A binder to this site on acylphosphatase must cover a largely nonpolar patch of helical surface while accommodating the glutamate, glutamine and arginine side chains around it. Burying alanine and leucine is generally favorable, but polar groups that lose their water need new partners. The binder here is a nanobody, with binding loops CDR1, CDR2 and CDR3.

Target sequence: MPTARFIVGGRVQGVCYRASAREQALALGVAGHAVNRRDGSVEVLACGEPAALDALERWLRQGPPAARVDTLSREDLPEQDLHGFHTA

Starting nanobody: EVQVVESGGGLVQPGGSLRLSCAASGFPSSSTILAYGWYRQAPGNQHERVAIIFDSGSTSYPDSVKGRFTISRDNAKNTGYLQMNSLKSEDTAVYYCATILLRPGLPPGVYWGQGTQVTVSS

The predicted pose of the binder on its target:
């Protein structure tokens, strides 16, 4: 399955960003994870259909109401076979 | 207002078949339906995706239903379908449809139906 990594910067920790990203990913059939990084950013690893990854990216740029997304980068990765979507 | 309505659930014996429908309406003509997803929840369990179909025609199923369930869509009717064959007692659950809309200039919209009960019992 096509796979991408997103690094999301801004006020994105402590605002339900990871949990909200998981809800979006599950509805889009996307597997992977959302993980808080030590520098305050959130890493999102996403595995799914190309159109689903593009739709998830659009959501990630906005985030939940309490979040302020200042930056988002996307790196396309080699295809992976991941199951479920987890937060950490 | 966007509405998603499931139908076609009911009581069926093991080995039987049901066809679920997911009708979407109330969205602007500028929006498109990227995907229909079917999910189920049995009492005490988490939601499980059982099928998804994209506007490309691409589909995905977990191993638990592969070969027994078939998802399809009719874009002229804005309706998704789930054909469930060779039903087992462990397929008993409330089945929910999620409709994913691409909206110009906005994040994708995800809309859930109210659910339809499927009961597989002798």
């Amino acid at each position: 399955m096509p796979t991408a990594r997103f690094i999301v910067g801004g006020r994105v920790q402590g605002v339900c960003y990871r949990a909200s990203a998981r809800e979006q990913a599950l509805a889009l059939g996307v597997a992977g994870h959302a993980v808080n990084r030590r520098d305050g950013s959130v890493e999102v690893l996403a595995c799914g259909e190309p159109a689903a990854l593009d739709a998830l990216e659009r959501w990630l740029r906005q985030g939940p109401p309490a979040a302020r997304v200042d930056t988002l980068s996307r790196e396309d990765l080699p295809e992976q076979d991941l199951h479920g979507f987890h937060t950490a | 207002e966007v509405q998603v309505v499931e139908s076609g659930g009911g009581l069926v014996q093991p080995g039987g078949s049901l066809r679920l429908s997911c009708a979407a309406s109330g969205f602007p003509s500028s929006s498109t339906i990227l995907a229909y997803g079917w999910y189920r929840q049995a009492p005490g369990n988490q939601h499980e995706r059982v099928a998804i179909i994209f506007d490309s025609g691409s589909t995905s199923y977990p191993d638990s239903v592969k070969g027994r369930f078939t998802i399809s869509r009719d874009n002229a009717k804005n309706t998704g379908y789930l054909q469930m064959n060779s039903l087992k007692s462990e397929d008993t659950a409330v089945y929910y449809c999620a409709t994913i809309l691409l909206r110009p200039g906005l994040p994708p919209g995800v809309y859930w139906g109210q659910g339809t009960q499927v009961t597989v019992s002798s």

Every structure and binding effect described here is computed, not measured. Residues are numbered sequentially along each chain, without an antibody numbering scheme. Each step mutates the reference, the best nanobody so far, and is compared with it.

## Step 1

What does F54V/S58F/L106M do? In the binder's CDR2, Phe54 rests against target Glu49 and Ala52, and Ser58 hydrogen-bonds to that glutamate. CDR3 Leu106 grazes target Arg58.

Prediction: The variant is far less likely to bind, by the model, and finds no reliable placement. Shrinking the aromatic side chain while removing a hydroxyl may undermine CDR2's hold. The starting design remains the reference.

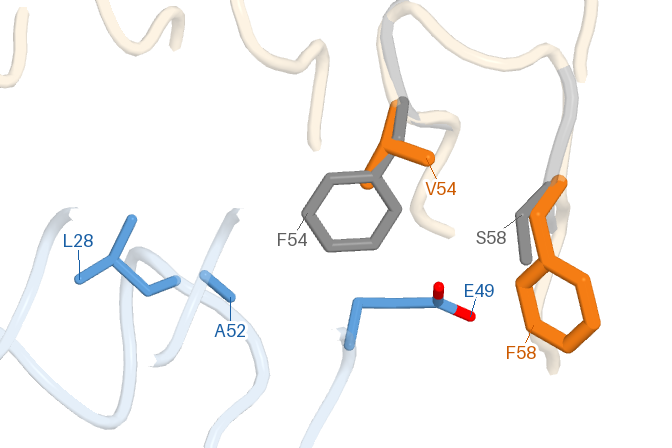
F54V/S58F is overlaid on the earlier pose near target Leu28, Glu49 and Ala52, with old side chains gray, new ones orange and target residues blue. Each close-up shows one of several predicted models, with close polar atoms joined by dashes; a bond that most other predictions lack is treated as absent in the text.

## Step 2

How does L34W/L102V fare? CDR1 Leu34 lies against target Ala51, while CDR3 Leu102 brushes target Ala55 and Arg58.

Prediction: The pair is predicted to impair binding severely and is dropped. No dependable complex emerges to explain why, though tryptophan may be too bulky beside the helix.

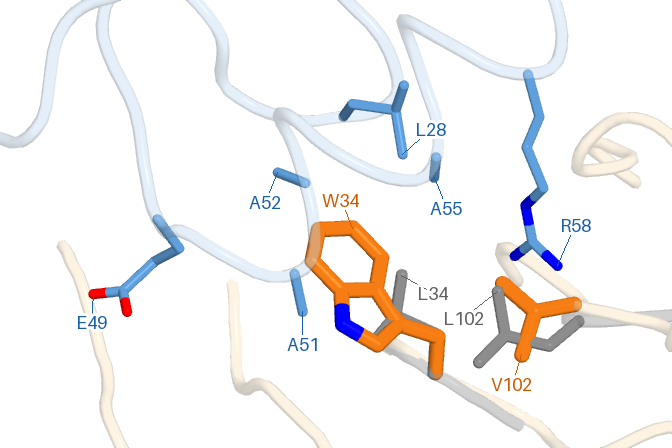
L34W/L102V is overlaid on the earlier pose near target Ala51, Ala55 and Arg58.

## Step 3

What follows from I100V/P108Q/G109T in CDR3? Binder Ile100 contacts target Leu28, and binder Pro108 sits against target Ala55, Arg58 and Trp59. Binder Gly109 has no steady partner.

Prediction: These mutations are predicted to improve binding, and all enter the reference. Binder Val100 meets target Ala27 and Leu28, and Thr109 grazes target Gln24. Binder Gln108 hydrogen-bonds to Gln24 through both backbone and side chain, bonds to the backbone of target Ala55, and rests on Trp59.

Elsewhere, binder Tyr39, Phe54 and Val110 gain packing with target Leu26, Ala51 and Glu23, respectively, while binder Pro107 leaves Trp59. Glutamine supplies hydrogen-bond donors that proline lacks, a plausible source of the gain, although no mutation is tested alone.

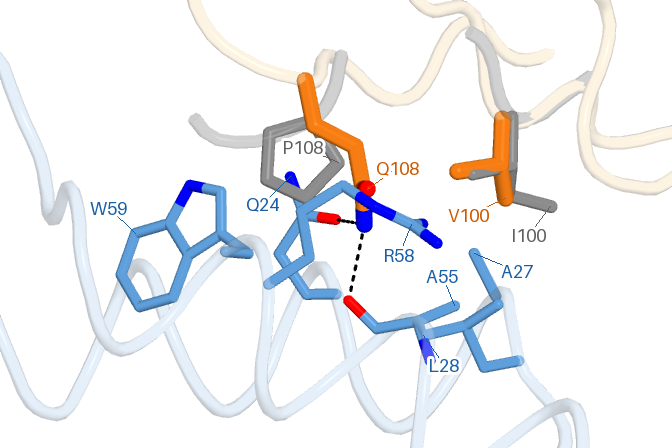
P108Q/I100V appears near target Gln24, Leu28, Ala55 and Trp59, with the old binder laid onto the new pose.

## Step 4

What happens with P107Q/V110K? In CDR3, Pro107 skims target Gln62, and Val110 nestles against target Glu23, Gln24 and Ala27.

Prediction: By the model, binding becomes far less likely, with no credible pose, so the reference stands. Lysine may fit valine's niche poorly despite the nearby glutamate, or losing proline may loosen the loop.

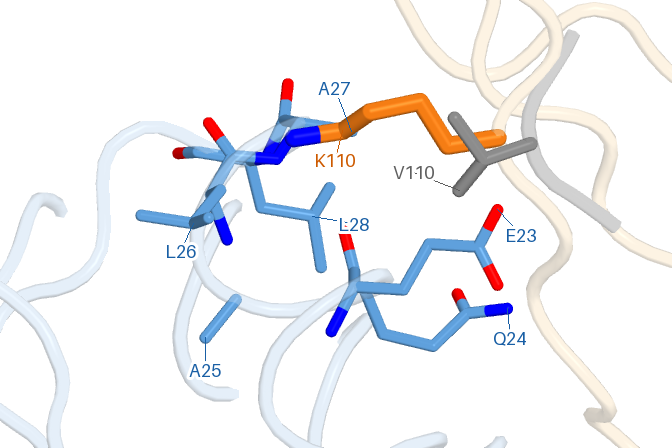
V110K is overlaid on the earlier pose beside target Glu23, Gln24 and Ala27.

## Step 5

Does S60E/V110Y help or hurt? CDR2 Ser60 touches target Glu49, and binder Val110 lies along target Glu23, Gln24 and Ala27.

Prediction: It is predicted to diminish binding greatly and is set aside. The complex is uncertain, but repulsion between glutamates and crowding by tyrosine are both plausible.

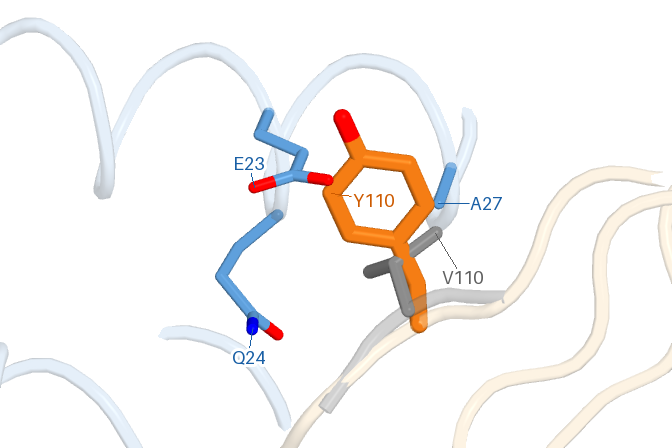
V110Y is superimposed on the earlier pose by target Glu23, Gln24 and Ala27.

## Step 6

What does L34K/S60G/T109S change? Binder Leu34 now only brushes target Arg58, Ser60 contacts target Glu49, and Thr109 grazes target Gln24.

Prediction: The model makes this variant much less likely to bind, and it is discarded. Binder Lys34 puts a positive charge near target Arg58, Gly60 scarcely reaches target Glu49, and Ser109 keeps its light contact. Repulsion and lost packing probably contribute.

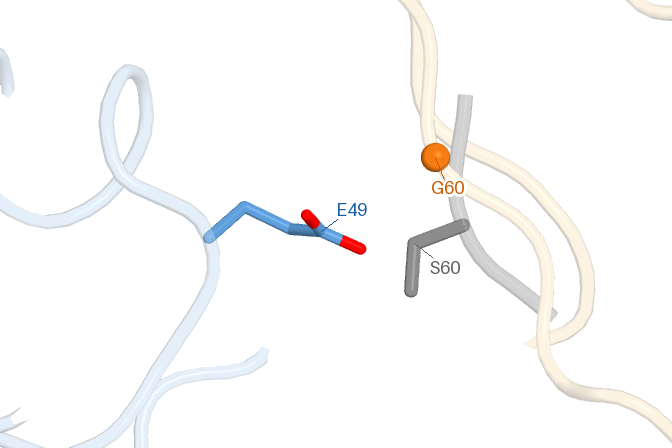
S60G is shown beside target Glu49.

## Step 7

How does F54M/V110N compare? Binder Phe54 covers target Glu49, Ala51 and Ala52, while binder Val110 meets target Glu23, Gln24 and Ala27.

Prediction: The pair is predicted to impair binding sharply and is not kept. Binder Met54 retains the alanines but loses Glu49. Binder Asn110 hydrogen-bonds to the Glu23 backbone but packs only against Ala27. The new bond apparently cannot repay the lost packing.

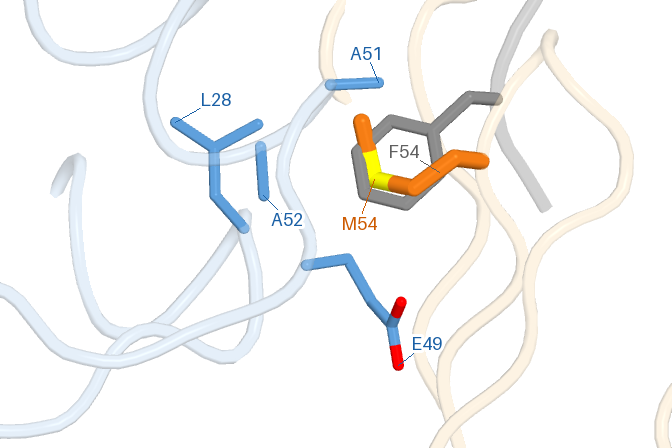
F54M is shown among target Leu28, Glu49, Ala51 and Ala52.

## Step 8

What comes of A35L/F54A/V110Y? CDR1 Ala35 lightly touches target Leu28. Binder Phe54 covers target Glu49, Ala51 and Ala52, and Val110 adjoins target Glu23, Gln24 and Ala27.

Prediction: Binding is far less likely, by the model, and the reference stays. With no trustworthy pose, one can only suspect a gap at binder position 54 or crowding at 35 and 110.

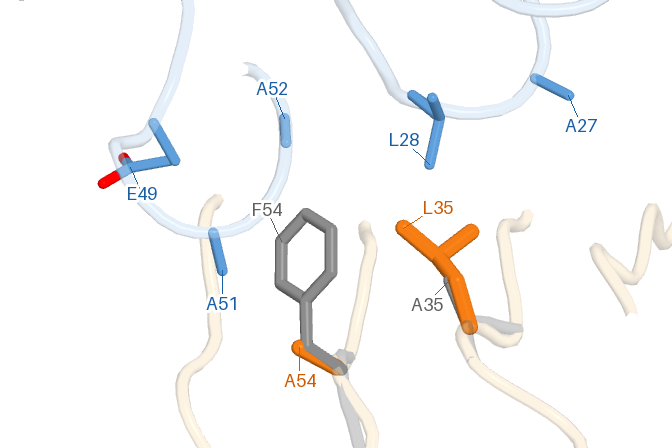
F54A/A35L is overlaid on the earlier pose near target Leu28, Glu49 and Ala52.

## Step 9

What is the effect of A98T/V110I? In CDR3, Ala98 grazes target Ala27, which Val110 contacts along with target Glu23 and Gln24.

Prediction: The mutations are predicted to diminish binding and are dropped. Binder Thr98 has no steady contact, Ile110 keeps valine's partners, and framework Arg49 gains packing against target Gly29. These contacts do not readily explain the decline.

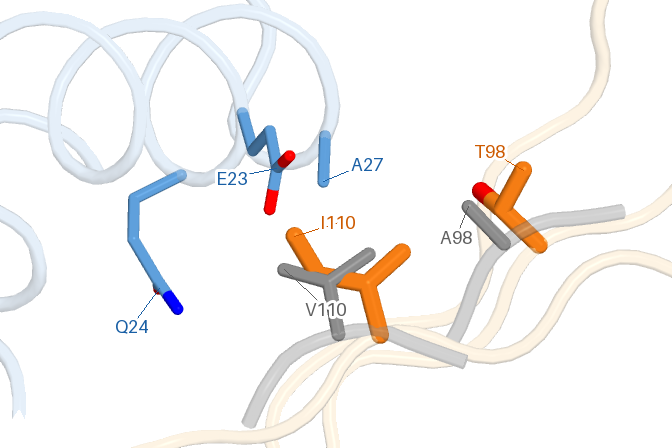
V110I/A98T is shown with target Glu23, Gln24 and Ala27.

## Step 10

Where does S60R/A98Y lead? Binder Ser60 rests against target Glu49, and binder Ala98 just reaches target Ala27.

Prediction: This variant is much less likely to bind, by the model, and is rejected. Binder Arg60 forms a salt bridge with Glu49 and touches target Met1. Binder Tyr98 and Arg49 bond to the target backbone at Ala27 and Leu26, respectively. However, framework Tyr39 loses its Ala27 bond and Leu26 packing, and binder Val110 loses target Glu23. The new contacts seem to displace more valuable ones.

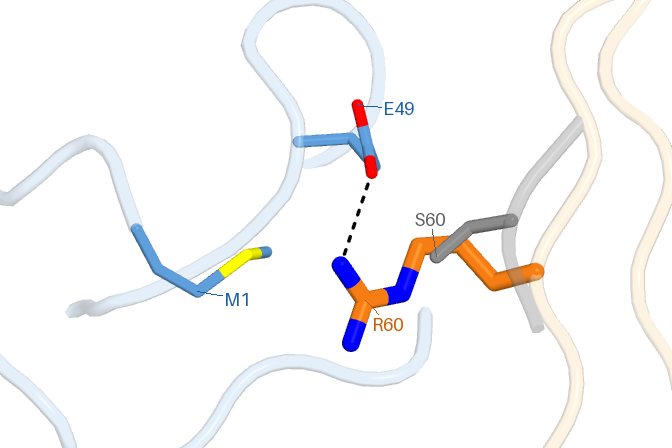
S60R is shown with target Met1 and Glu49.

## Step 11

What does L34I/A35S do in CDR1? Binder Leu34 and Ala35 make glancing contact with target Arg58 and Leu28, respectively.

Prediction: The pair is predicted to boost binding and joins the reference. Binder Ile34 brushes target Leu28, Ala55 and Arg58, and Ser35 brushes target Ala27 and Leu28. Binder Gln108 gains a hydrogen bond to Arg58, while Tyr39 loses packing against target Leu26. The benefit may be indirect, through better seating of CDR3.

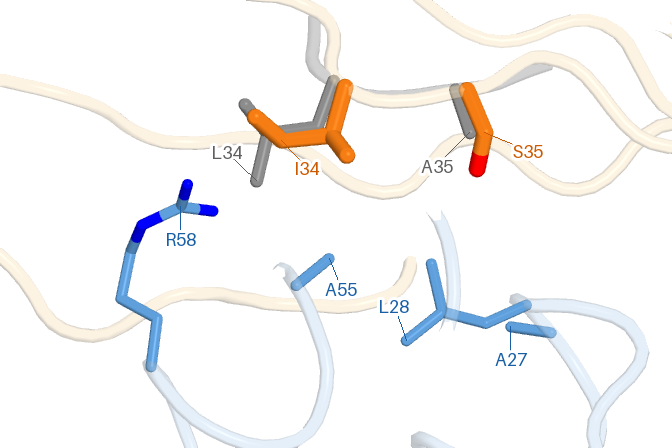
L34I/A35S is shown with target Ala27, Leu28, Ala55 and Arg58.

## Step 12

How does F54D/S60T/V110Y fare? Binder Phe54 now spans target Leu28, Glu49, Ala51 and Ala52. Binder Ser60 also meets Glu49, and Val110 adjoins target Glu23, Gln24 and Ala27.

Prediction: It is predicted to impair binding heavily, leaving no convincing pose and the reference unchanged. Aspartate probably suits a nonpolar patch beside a glutamate poorly, though the other mutations may contribute.

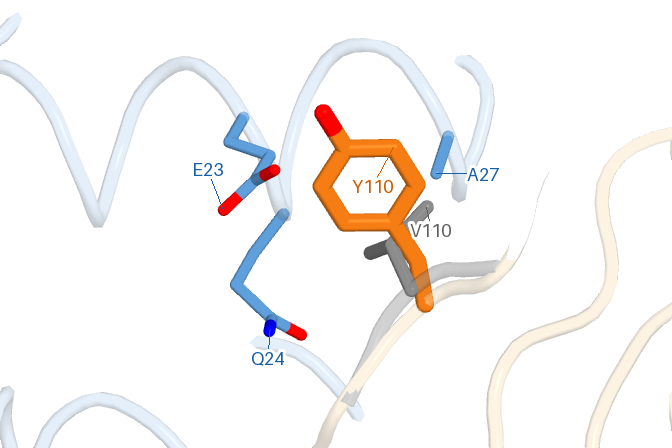
V110Y is laid onto the earlier pose near target Glu23, Gln24 and Ala27.

## Step 13

Does T59V/L102D matter? CDR2 Thr59 skims target Glu49, and CDR3 Leu102 skims target Arg58.

Prediction: By the model, the variant is far less likely to bind, and it is dropped. Binder Val59 keeps its faint contact, but Asp102 finds no steady partner and Gln108 loses its bond to target Arg58. The added charge may disturb the loop's arrangement.

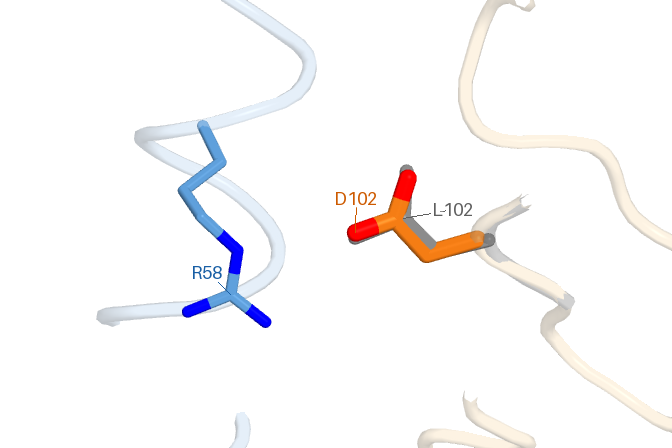
L102D is shown near target Arg58.

## Step 14

What follows from S30G/L106I/V110P? CDR1 Ser30 and CDR3 Leu106 lack steady target contacts, while binder Val110 meets target Glu23, Gln24 and Ala27.

Prediction: The combination is predicted to diminish binding and is not kept. Binder Gly30 and Ile106 remain unengaged, and Pro110 loses target Ala27. Binder Ala98 and Trp112 pick up that alanine, with Trp112 also reaching target Leu26. This exchange leaves the cause unclear.

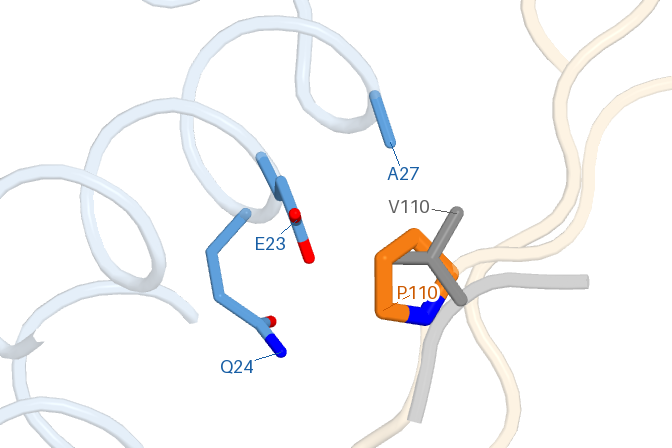
V110P is shown with target Glu23, Gln24 and Ala27.

## Step 15

What happens with T59R/Q108D/T109R? Binder Gln108 hydrogen-bonds to target Gln24, Arg58 and the Ala55 backbone, and rests on Trp59. Binder Thr59 and Thr109 graze target Glu49 and Gln24, respectively.

Prediction: Binding becomes much less likely, by the model, so the reference holds. Binder Asp108 keeps the backbone bond to Gln24 and forms a salt bridge with Arg58, but loses glutamine's other contacts. Binder Arg59 has no steady partner, and Arg109 only grazes target Gln24. A charge pair seems a poor substitute for glutamine's network.

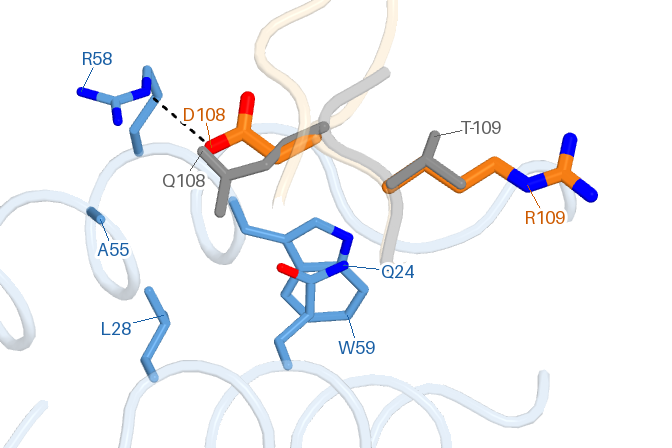
Q108D/T109R is shown with target Gln24, Ala55, Arg58 and Trp59.

## Step 16

How does I34V/V100D/L102Y compare? Binder Val100 sits against target Ala27 and Leu28. Binder Ile34 brushes target Leu28, Ala55 and Arg58, and binder Leu102 skims that arginine.

Prediction: These mutations are predicted to impair binding severely and are discarded. No reliable complex results, but burying aspartate against nonpolar residues is a likely cost.

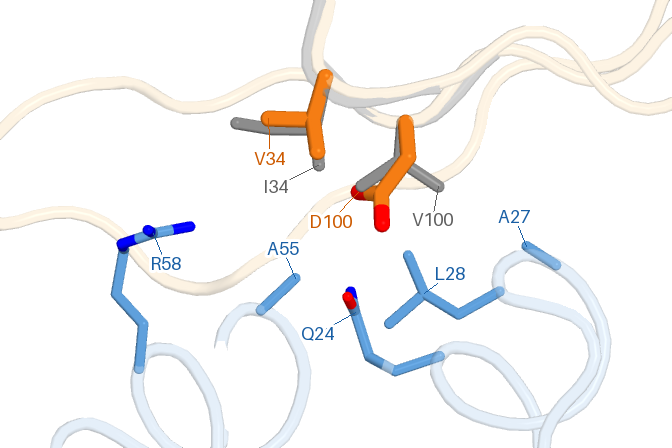
V100D/I34V is overlaid on the earlier pose near target Ala27, Leu28 and Ala55.

## Step 17

What does S30G/T32I/V110P do? CDR1 Ser30 and Thr32 have no steady target partners, and binder Val110 contacts target Glu23, Gln24 and Ala27.

Prediction: The variant is about as likely to bind, by the model, and the reference stays. Binder Gly30 and Ile32 remain unengaged, and Pro110 keeps only target Glu23. Binder Tyr39 gains a bond to the target's Gly29 backbone, while binder Ala98 and Trp112 meet target Ala27 and Leu26, perhaps compensating. Proline at 110 thus appears tolerable in some contexts.

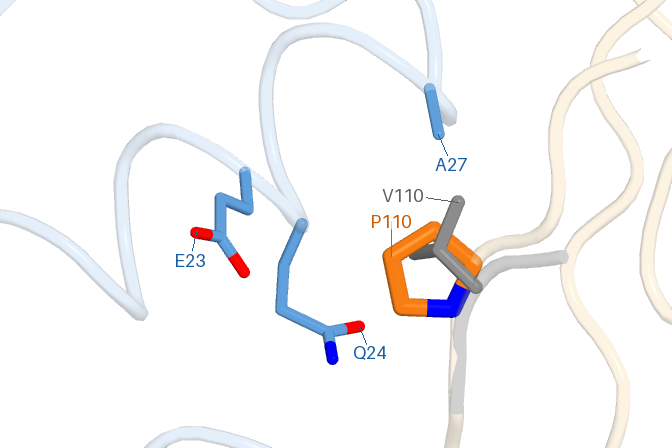
V110P appears beside target Glu23, Gln24 and Ala27.

## Step 18

What comes of I52L/T109D? CDR2 Ile52 presses against target Leu28, and CDR3 Thr109 grazes target Gln24.

Prediction: The pair is predicted to diminish binding greatly and is dropped. Binder Leu52 only skims target Ala27, Leu28 and Gly29, Asp109 still grazes target Gln24, and Ser60 loses target Glu49. Altered branching may unseat CDR2, though the new charge could also matter.

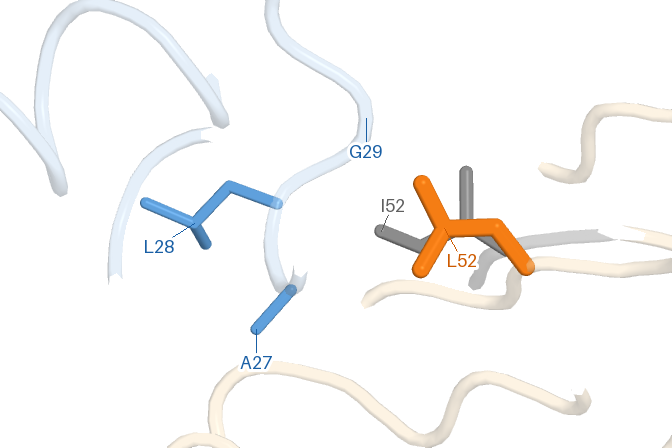
I52L is shown with target Ala27, Leu28 and Gly29.

## What the target wants

The best design comes from step 11 and carries L34I/A35S/I100V/P108Q/G109T. By the model, it is far more likely to bind than the start, and its interface is predicted with moderate confidence.

Final nanobody: EVQVVESGGGLVQPGGSLRLSCAASGFPSSSTIISYGWYRQAPGNQHERVAIIFDSGSTSYPDSVKGRFTISRDNAKNTGYLQMNSLKSEDTAVYYCATVLLRPGLPQTVYWGQGTQVTVSS

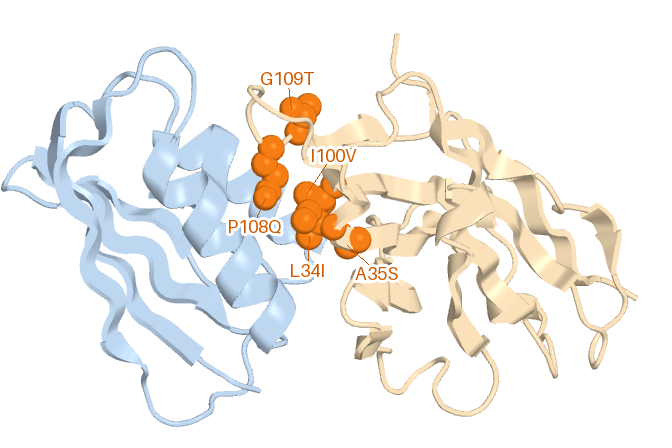
The final complex shows the target in pale blue and the binder in pale orange, with side chains that differ from the start as orange spheres.

The predictions favor closely fitted nonpolar side chains around target Ala27 and Leu28: isoleucine at binder position 52, phenylalanine at 54, and valine at 100 and 110. They also favor neutral hydrogen-bonding groups, with binder Gln108 linking target Gln24, Ala55 and Arg58, and framework Tyr39 holding the target backbone at Leu26 and Ala27. Binder Ser60 and Arg49 add packing against target Glu49 and Gly29, respectively, while binder Ile34 and Ser35 are favored as a pair.

The predictions disfavor variants that replace binder Phe54, enlarge positions 98 or 110, or add charge, even when a salt bridge forms. Because every step combines mutations, these preferences for individual positions remain inferences.